A lysine on a short loop between two strands stands out at this site on the target, a metalloregulator ArsR/SmtB family transcription factor from Rubrobacter. The binder is an antibody Fv.

Target sequence: MRPMHGTRRTRPAEAGPADAHIAPEIREASELLKVLGDLTRMRLLCALLREGELSVGGLQAALGMSQSAVSHQLRVLRDARLVGFERSGKTVRYSLADDHVRDLLRVVLEHARHD

Starting Fv: VH: EVQLVESGGGLVQPGGSLRLSCAASGFTLNNNVINWVRQAPGKGLEWVGEILIIDDESTTHYAESVKGRFTISRDDSKNSLYLQMNSLKTEDTAVYYCARQNLVIDPSEPSNPDGDPWGQGTTVTVSS VL: DIVMTQTPLSLSVTPGQPASISCKSSQSLLDSDGKTFLNWVLQKPGQSPQRLIYEVSNRASGVPDRFSGSGSGTDFTLKISRVEAEDVGVYYCMQSLKPMTFGQGTKLEIK

Co-folded model of the target and the binder:
């Protein structure tokens, strides 16, 4: 699940009693949801959900944001593995990381709409 | 102004290892693709691998002929890349070049005519 | 991988005469942003490769206007309107849409 490239170990070999009862995926899900709890990042993710893939310039146009603001948000989302990218020529195009992220966003939005 | 300089080539026996360096000047490594390309004596150009650097995160890709034996890494403090070559074979004998592709944010901007330099090359000889 | 095929592989030209080199790619080099990532690289005798043409038809800095590139999709051409002695070397087409791949090279010589 997690690549070992520069990441912390999540195995609780030395964890205290409370930490020993928490599965690693629950901690990772909690951190993921904290990332999603930002309006700007949700707007960006929804733009990718609608369009499939966009360059930074495409995200600027879709969101009315500066290049630096979009790039900053993309780094946060990429670090959280919510978006991926592919190089094409001299540009990079961003998309939702996988179908699980797409499905998560759809469910959250459906729930918010039924309120 | 923008330059790449390779170094670290030399003579090595089959099965040996060698580390090449690619020193960049006039630009920082972030938001670039740096390629390693080699040329065996009397042959054409052959892509070896790339490192794609976006927001200080690196992704590498390799030609099938070197996958598992060669590794590209970076050292931002020296603004340099390395090609670690292990389990060398006689067919790895070549001049090794690094070459840049600058990434751009706005694809409508004209590409820089000076923007994608090649280095001068460093020679690796693997003698059997 | 995108396969690049050059023709001819060797070309012998009288000075002052035109030369033409063809390059075909196994798939389109057109990006979704409307740019085509076909390049021409020249390696003069004893020298490192140098970029000649980028994005089909744009000359790199210092490249004389007797060099021109054209084409689209999968079919590309490099033309030299009047070959000079300094033009000798090996010409490669190269795609940069994906990880680089090169044609076999065309060796240009003076008769």
């Amino acid at each position: 699940m997690r690549p070992m490239h520069g990441t912390r170990r999540t195995r609780p070999a030395e964890a205290g009693p409370a930490d020993a009862h928490i599965a690693p995926e629950i901690r990772e899900a909690s951190e993921l949801l904290k990332v999603l709890g930002d309006l700007t990042r949700m707007r960006l993710l929804c733009a990718l959900l609608r369009e499939g893939e966009l360059s930074v310039g495409g995200l600027q146009a879709a969101l009315g944001m500066s290049q630096s603001a979009v790039s900053h948000q993309l780094r946060v989302l990429r670090d959280a593995r919510l978006v991926g990218f592919e190089r094409s020529g001299k540009t990079v195009r961003y998309s939702l990381a996988d179908d699980h992220v797409r499905d998560l966003l759809r469910v959250v939005l459906e729930h918010a709409r039924h309120d | 102004e923008v330059q790449l300089v390779e170094s670290g080539g030399g003579l090595v026996q089959p099965g040996g290892s060698l580390r090449l360096s690619c020193a960049a000047s006039g630009f920082t490594l972030n938001n670039n693709v740096i390629n390693w390309v080699r040329q065996a004596p009397g042959k054409g150009l052959e892509w070896v691998g790339e490192i794609l650097i976006i927001d200080d995160e690196s992704t590498t890709h390799y030609a099938e002929s070197v996958k598992g034996r060669f590794t590209i890494s970076r050292d931002d403090s020296k603004n340099s890349l390395y090609l670690q070559m292990n389990s060398l074979k006689t067919e790895d004998t070549a001049v090794y070049y690094c070459a840049r592709q600058n990434l751009v944010i706005d694809p409508s901007e004209p590409s820089n005519p000076d923007g994608d330099p090649w280095g001068q090359g460093t020679t690796v000889t693997v003698s059997s | 991988d995108i396969v690049m095929t050059q023709t001819p592989l060797s070309l012998s030209v009288t000075p002052g005469q035109p030369a033409s080199i063809s390059c075909k790619s196994s798939q389109s080099l057109l990006d979704s942003d409307g740019k085509t990532f076909l390049n021409w690289v020249l390696q003069k005798p004893g020298q490192s490769p140098q970029r000649l043409i980028y994005e089909v038809s744009n000359r790199a800095s210092g490249v004389p206007d007797r060099f021109s590139g054209s084409g689209s999709g999968t079919d590309f051409t490099l033309k030299i309107s009047r070959v000079e002695a300094e033009d000798v070397g090996v010409y490669y087409c190269m795609q940069s849409l994906k990880p680089m791949t090169f044609g076999q090279g065309t060796k240009l010589e003076i008769k």

Nothing here is measured in a laboratory: the structures are predicted, and each effect is judged by how a model rates the interface. Numbering runs sequentially along each chain and follows no antibody scheme. Each variant is built on, and compared with, the best design so far, called the template.

What does heavy-chain L103Y do in CDR-H3? It is expected to reduce affinity. The leucine rests against target R87 and K90, whereas the tyrosine variant cannot be placed with confidence. The ring may be too bulky, but no reliable contacts support that inference. The template stays.

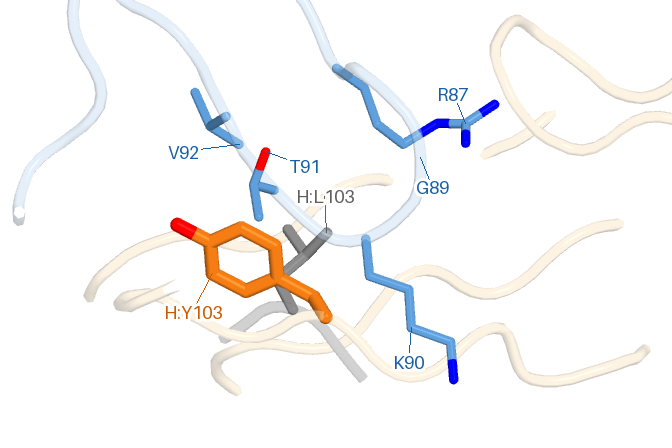
Heavy-chain L103Y, with the old side chain in gray, the new one in orange, and target R87, G89, K90, T91 and V92 in blue. Each close-up shows one of several predicted models, with close polar atoms joined by dashes; the text goes by what most predictions agree on, which may be fewer bonds.

How does heavy-chain D55L/N102E fare, with one mutation in CDR-H2 and one in CDR-H3? The pair is expected to enhance affinity and becomes the template. Heavy-chain D55 only grazes the target, but leucine lies against target L74, R75, R78, F85 and Y94. Position 102 merely brushes target K90 with either side chain.

Elsewhere, heavy-chain I105 gains a backbone hydrogen bond with target G57, and light-chain S96 loses one to target R87. Covering a largely nonpolar patch with leucine is a plausible explanation, although neither mutation is tested alone.

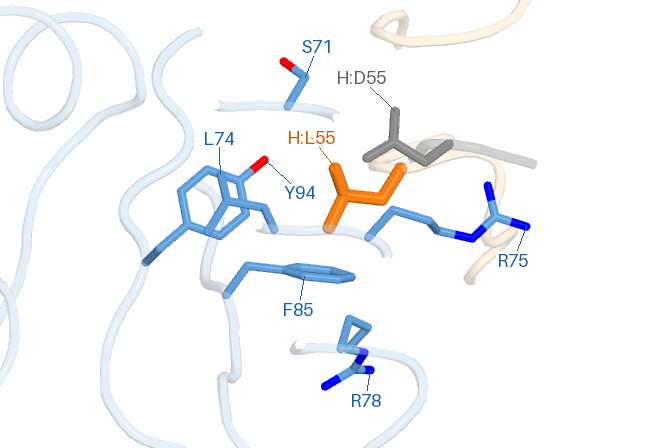
Heavy-chain D55L beside target S71, L74, R75, R78, F85 and Y94.

What follows from heavy-chain L103D? This mutation is expected to reduce affinity sharply, and it is dropped. The template's leucine touches target K90 and V92, while the aspartate variant has no dependable pose. Since tyrosine also loses, the position probably suits a moderately sized aliphatic side chain, despite the positive charges nearby.

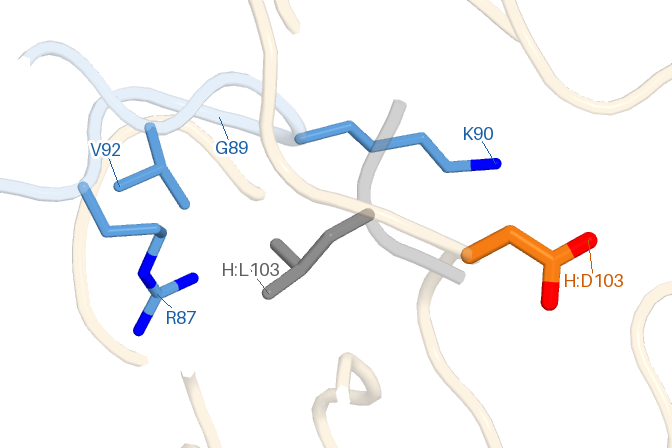
Heavy-chain L103D, laid onto the template's pose, with target R87, G89, K90 and V92.

What happens when heavy-chain D56K reverses a charge in CDR-H2? Affinity is expected to stay about the same, so the template is kept. A salt bridge with target R75 gives way to a lysine lying along that arginine, like charges close together. Perhaps the new packing compensates, or solvent weakens the charge interactions.

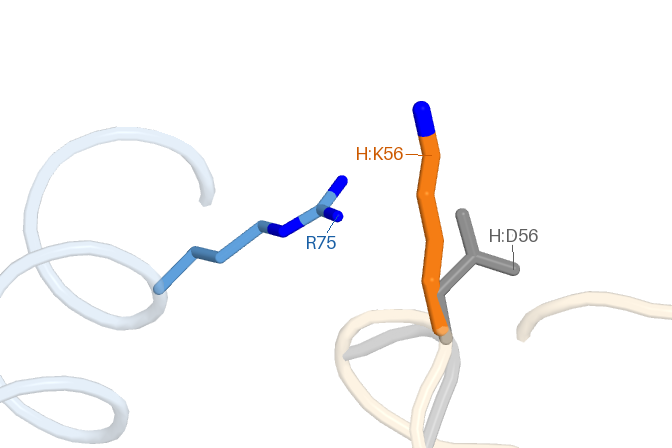
Heavy-chain D56K next to target R75.

How does heavy-chain V104L affect the design? The longer CDR-H3 side chain is expected to enhance affinity and is carried forward. Both residues lean on target K90 and share a backbone-to-backbone hydrogen bond with it, while heavy-chain Q101 gains a hydrogen bond to target R87. Leucine may fit the lysine's hydrocarbon stem better, though the contacts do not establish this.

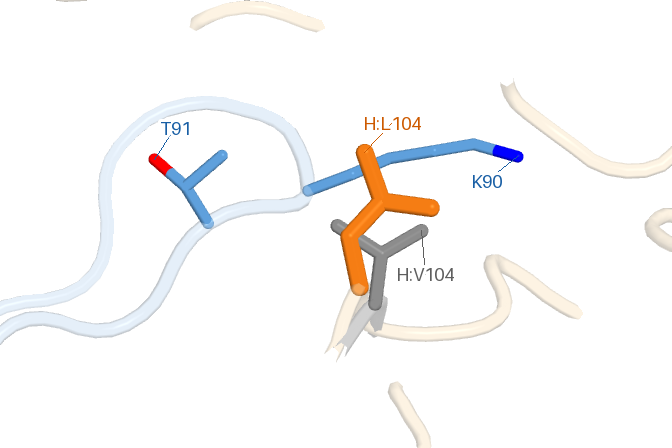
Heavy-chain V104L with target K90 and T91.

What comes of removing one carbon in CDR-H2 with heavy-chain I54V? It is expected to enhance affinity, and valine enters the template. Like isoleucine, it sits against target F85, V92 and Y94, a hydrophobic strand surface. The hydrogen bond from heavy-chain Q101 to target R87 disappears, so the contacts leave the gain unexplained.

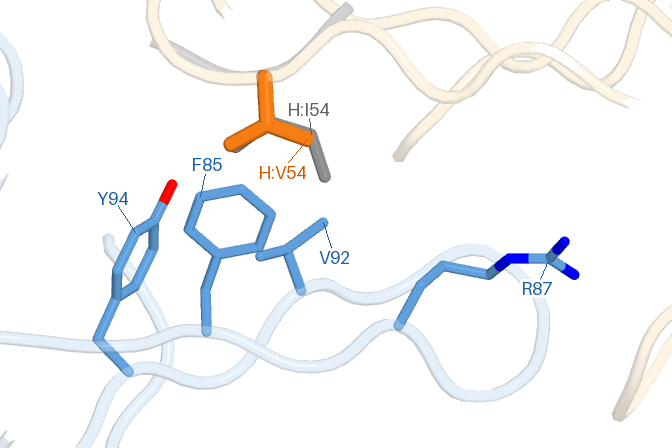
Heavy-chain I54V with target F85, R87, V92 and Y94.

What about heavy-chain Q101G together with light-chain L97T, both in third CDRs? The combination is expected to reduce affinity and is set aside. Glutamine skims target R87 and K90, whereas glycine makes no lasting contact. Threonine loses the leucine's backbone hydrogen bond with target G89. That loss or a more flexible CDR-H3 could be responsible, but the two cannot be separated.

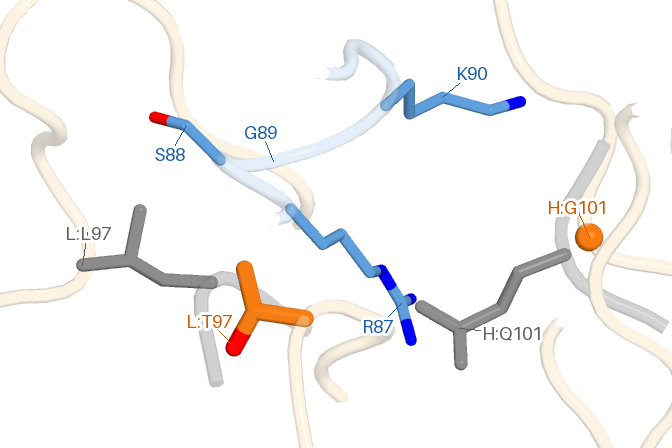
Light-chain L97T and heavy-chain Q101G near target R87, S88, G89 and K90.

How does heavy-chain Q101D compare with the template? It is expected to leave affinity roughly unchanged and is not adopted. Glancing contacts with target R87 and K90 become salt bridges to both. The cost of stripping water from these charges may cancel their attraction, so added salt bridges need not improve a design.

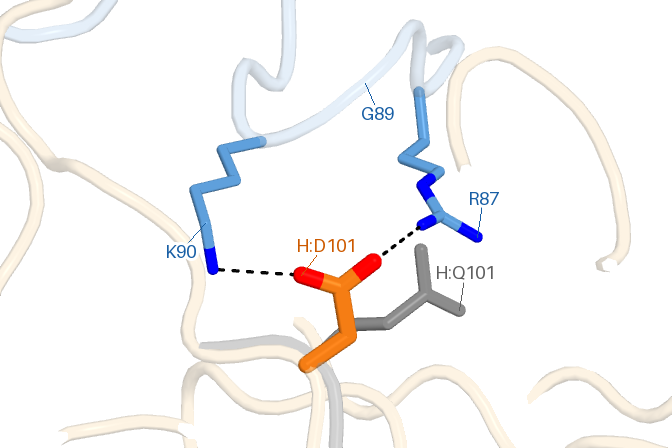
Heavy-chain Q101D with target R87, G89 and K90.

What results from heavy-chain Q101Y/D116Q in CDR-H3? A large reduction in affinity is expected, and the template stands. Tyrosine makes fuller contact than glutamine did at 101, settling on target G89 and K90, but position 116 gives up its salt bridge with that lysine. Leaving the charge without this partner could be costly, as could accommodating the ring. Neither mutation can be blamed alone.

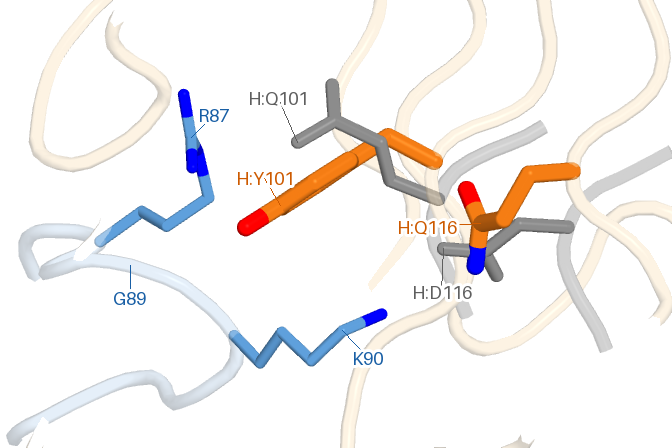
Heavy-chain Q101Y/D116Q around target R87, G89 and K90.

What is the effect of heavy-chain L55F? Phenylalanine is expected to reduce affinity, so leucine remains. Leucine contacts target L74, R78 and Y94, whereas the ring meets target Q67 and S71. Neighbouring heavy-chain V54 also loses target Y94. Both side chains are hydrophobic, which suggests that shape decides the fit.

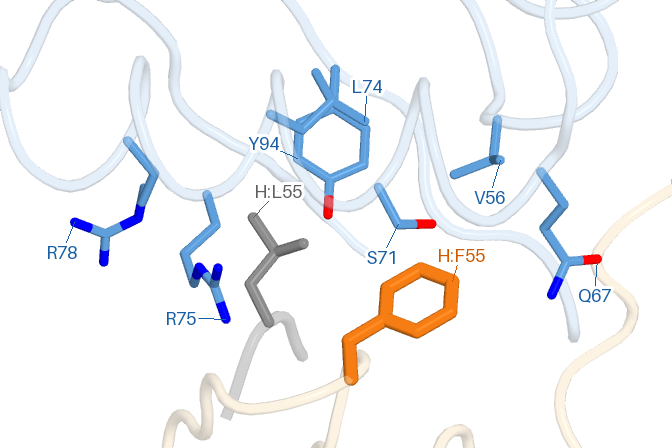
Heavy-chain L55F among target V56, Q67, S71, L74, R75, R78 and Y94.

How does the adjacent position respond to heavy-chain V54Y? The mutation is expected to reduce affinity and is discarded. Tyrosine keeps target V92 and Y94 but trades F85 for V56. Heavy-chain L55 comes away from target L74 and R78, and heavy-chain D56 loses its salt bridge with target R75. With valine ahead of both isoleucine and tyrosine, a compact residue seems to seat this loop best.

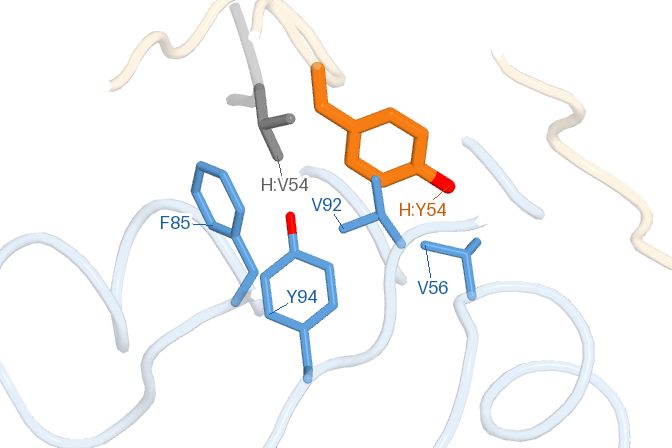
Heavy-chain V54Y with target V56, F85, V92 and Y94.

What does a hydroxyl added by light-chain F37Y do in CDR-L1? It is expected to enhance affinity, and this variant becomes the template. The ring still lies on target G89 and K90 and now also hydrogen bonds to the K90 backbone. Light-chain D31 engages target S88 and takes over from light-chain D33 in a salt bridge with target R93. The benefit probably comes from adding a polar anchor while preserving the packing.

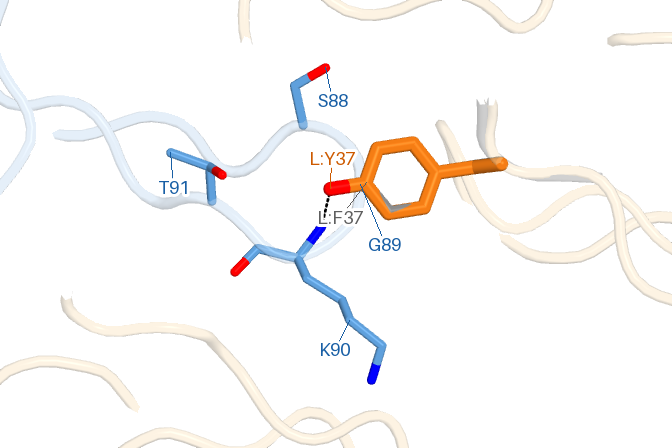
Light-chain F37Y beside target S88, G89, K90 and T91.

What if heavy-chain E57D shortens an acid in CDR-H2? Reduced affinity is expected, and glutamate is retained. Aspartate preserves the salt bridge with target R78 and the contact with F85, and it also presses against R78. However, heavy-chain L55 loses its packing against target L74, R78 and Y94. The shorter reach may pull the loop out of position.

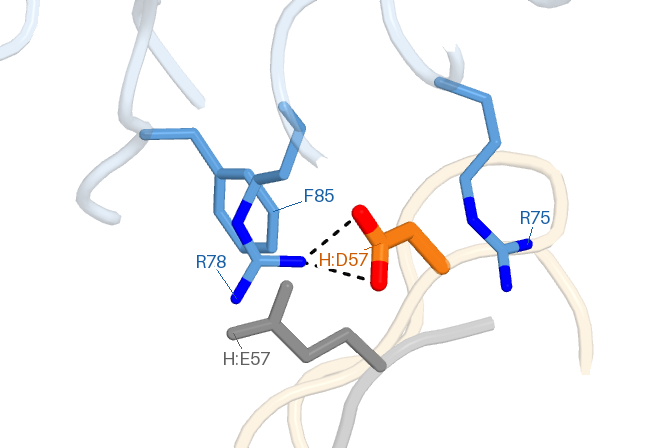
Heavy-chain E57D with target R75, R78 and F85.

How does heavy-chain P107E in CDR-H3 turn out? It is expected to reduce affinity, so proline stays. Proline rests on target S55 and T91. Glutamate keeps the T91 contact, hydrogen bonds to S55 and forms a salt bridge with target R93, while heavy-chain E57 loses target F85. These contacts do not readily explain the decline; proline's rigidity may help shape the loop.

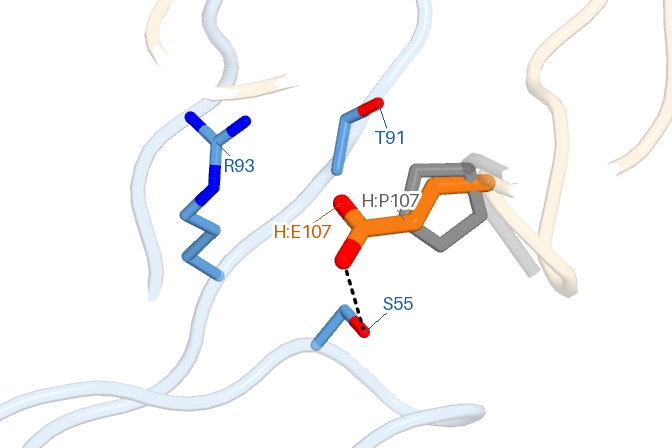
Heavy-chain P107E with target S55, T91 and R93.

What does heavy-chain L55F do now that the template carries light-chain Y37? Again it is expected to reduce affinity and is left out. Leucine's contacts with target L74, R75, R78 and Y94 are exchanged for V56 and S71, and heavy-chain V54 once more loses target Y94. The repeat strengthens the inference that the ring fits the leucine's patch poorly.

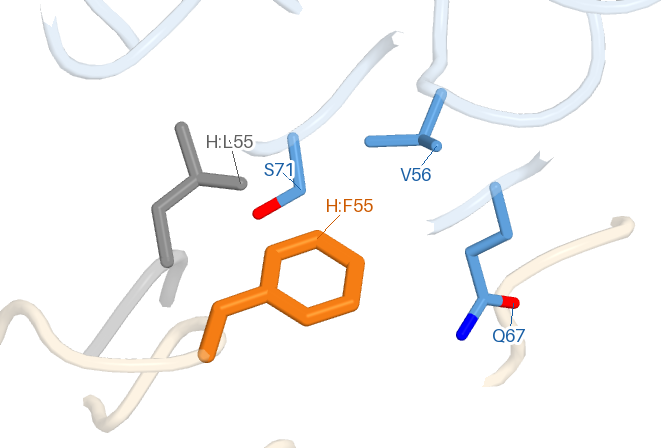
Heavy-chain L55F, with the old binder laid onto the new pose, near target V56, Q67 and S71.

The best design overall carries heavy-chain I54V/D55L/N102E/V104L and light-chain F37Y. Its interface is predicted with confidence, and together these mutations are expected to enhance affinity greatly over the start.

Final Fv: VH: EVQLVESGGGLVQPGGSLRLSCAASGFTLNNNVINWVRQAPGKGLEWVGEILIVLDESTTHYAESVKGRFTISRDDSKNSLYLQMNSLKTEDTAVYYCARQELLIDPSEPSNPDGDPWGQGTTVTVSS VL: DIVMTQTPLSLSVTPGQPASISCKSSQSLLDSDGKTYLNWVLQKPGQSPQRLIYEVSNRASGVPDRFSGSGSGTDFTLKISRVEAEDVGVYYCMQSLKPMTFGQGTKLEIK

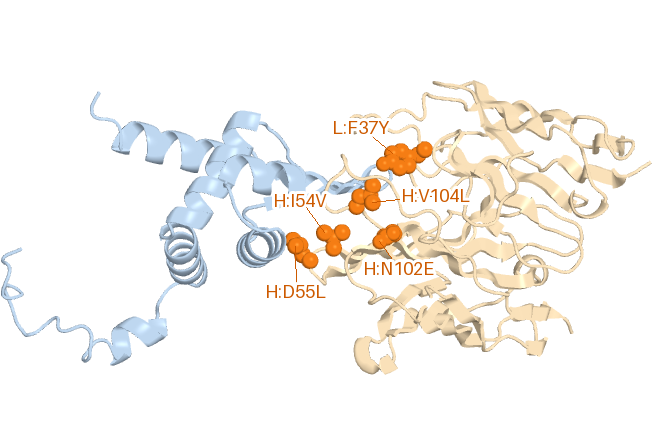
The whole final complex, with the target in pale blue, the binder in pale orange and the side chains that differ from the start as orange spheres.

Against this target, the predictions favor a binder that covers two neighbouring surfaces. One is the hydrophobic patch of target L74, F85, V92 and Y94, best served by a compact valine at heavy-chain 54 and a leucine at 55. At its edge, heavy-chain 57 does better reaching target R78 with glutamate than with aspartate.

The other is the loop around target K90. Here the favored design packs leucines at heavy-chain 103 and 104 against the lysine, pairs its charge with heavy-chain D116, and hydrogen bonds to its backbone through heavy-chain L104 and light-chain Y37. Proline is preferred at heavy-chain 107, beside target T91.

The predictions argue against aromatic rings at heavy-chain 54, 55 and 103, and strongly against aspartate at 103. Although the site is rich in positive charge, extra salt bridges from heavy-chain 101 or 107 bring no predicted gain. Well-sized aliphatic side chains and hydrogen bonds to the target's backbone are the better-supported choices.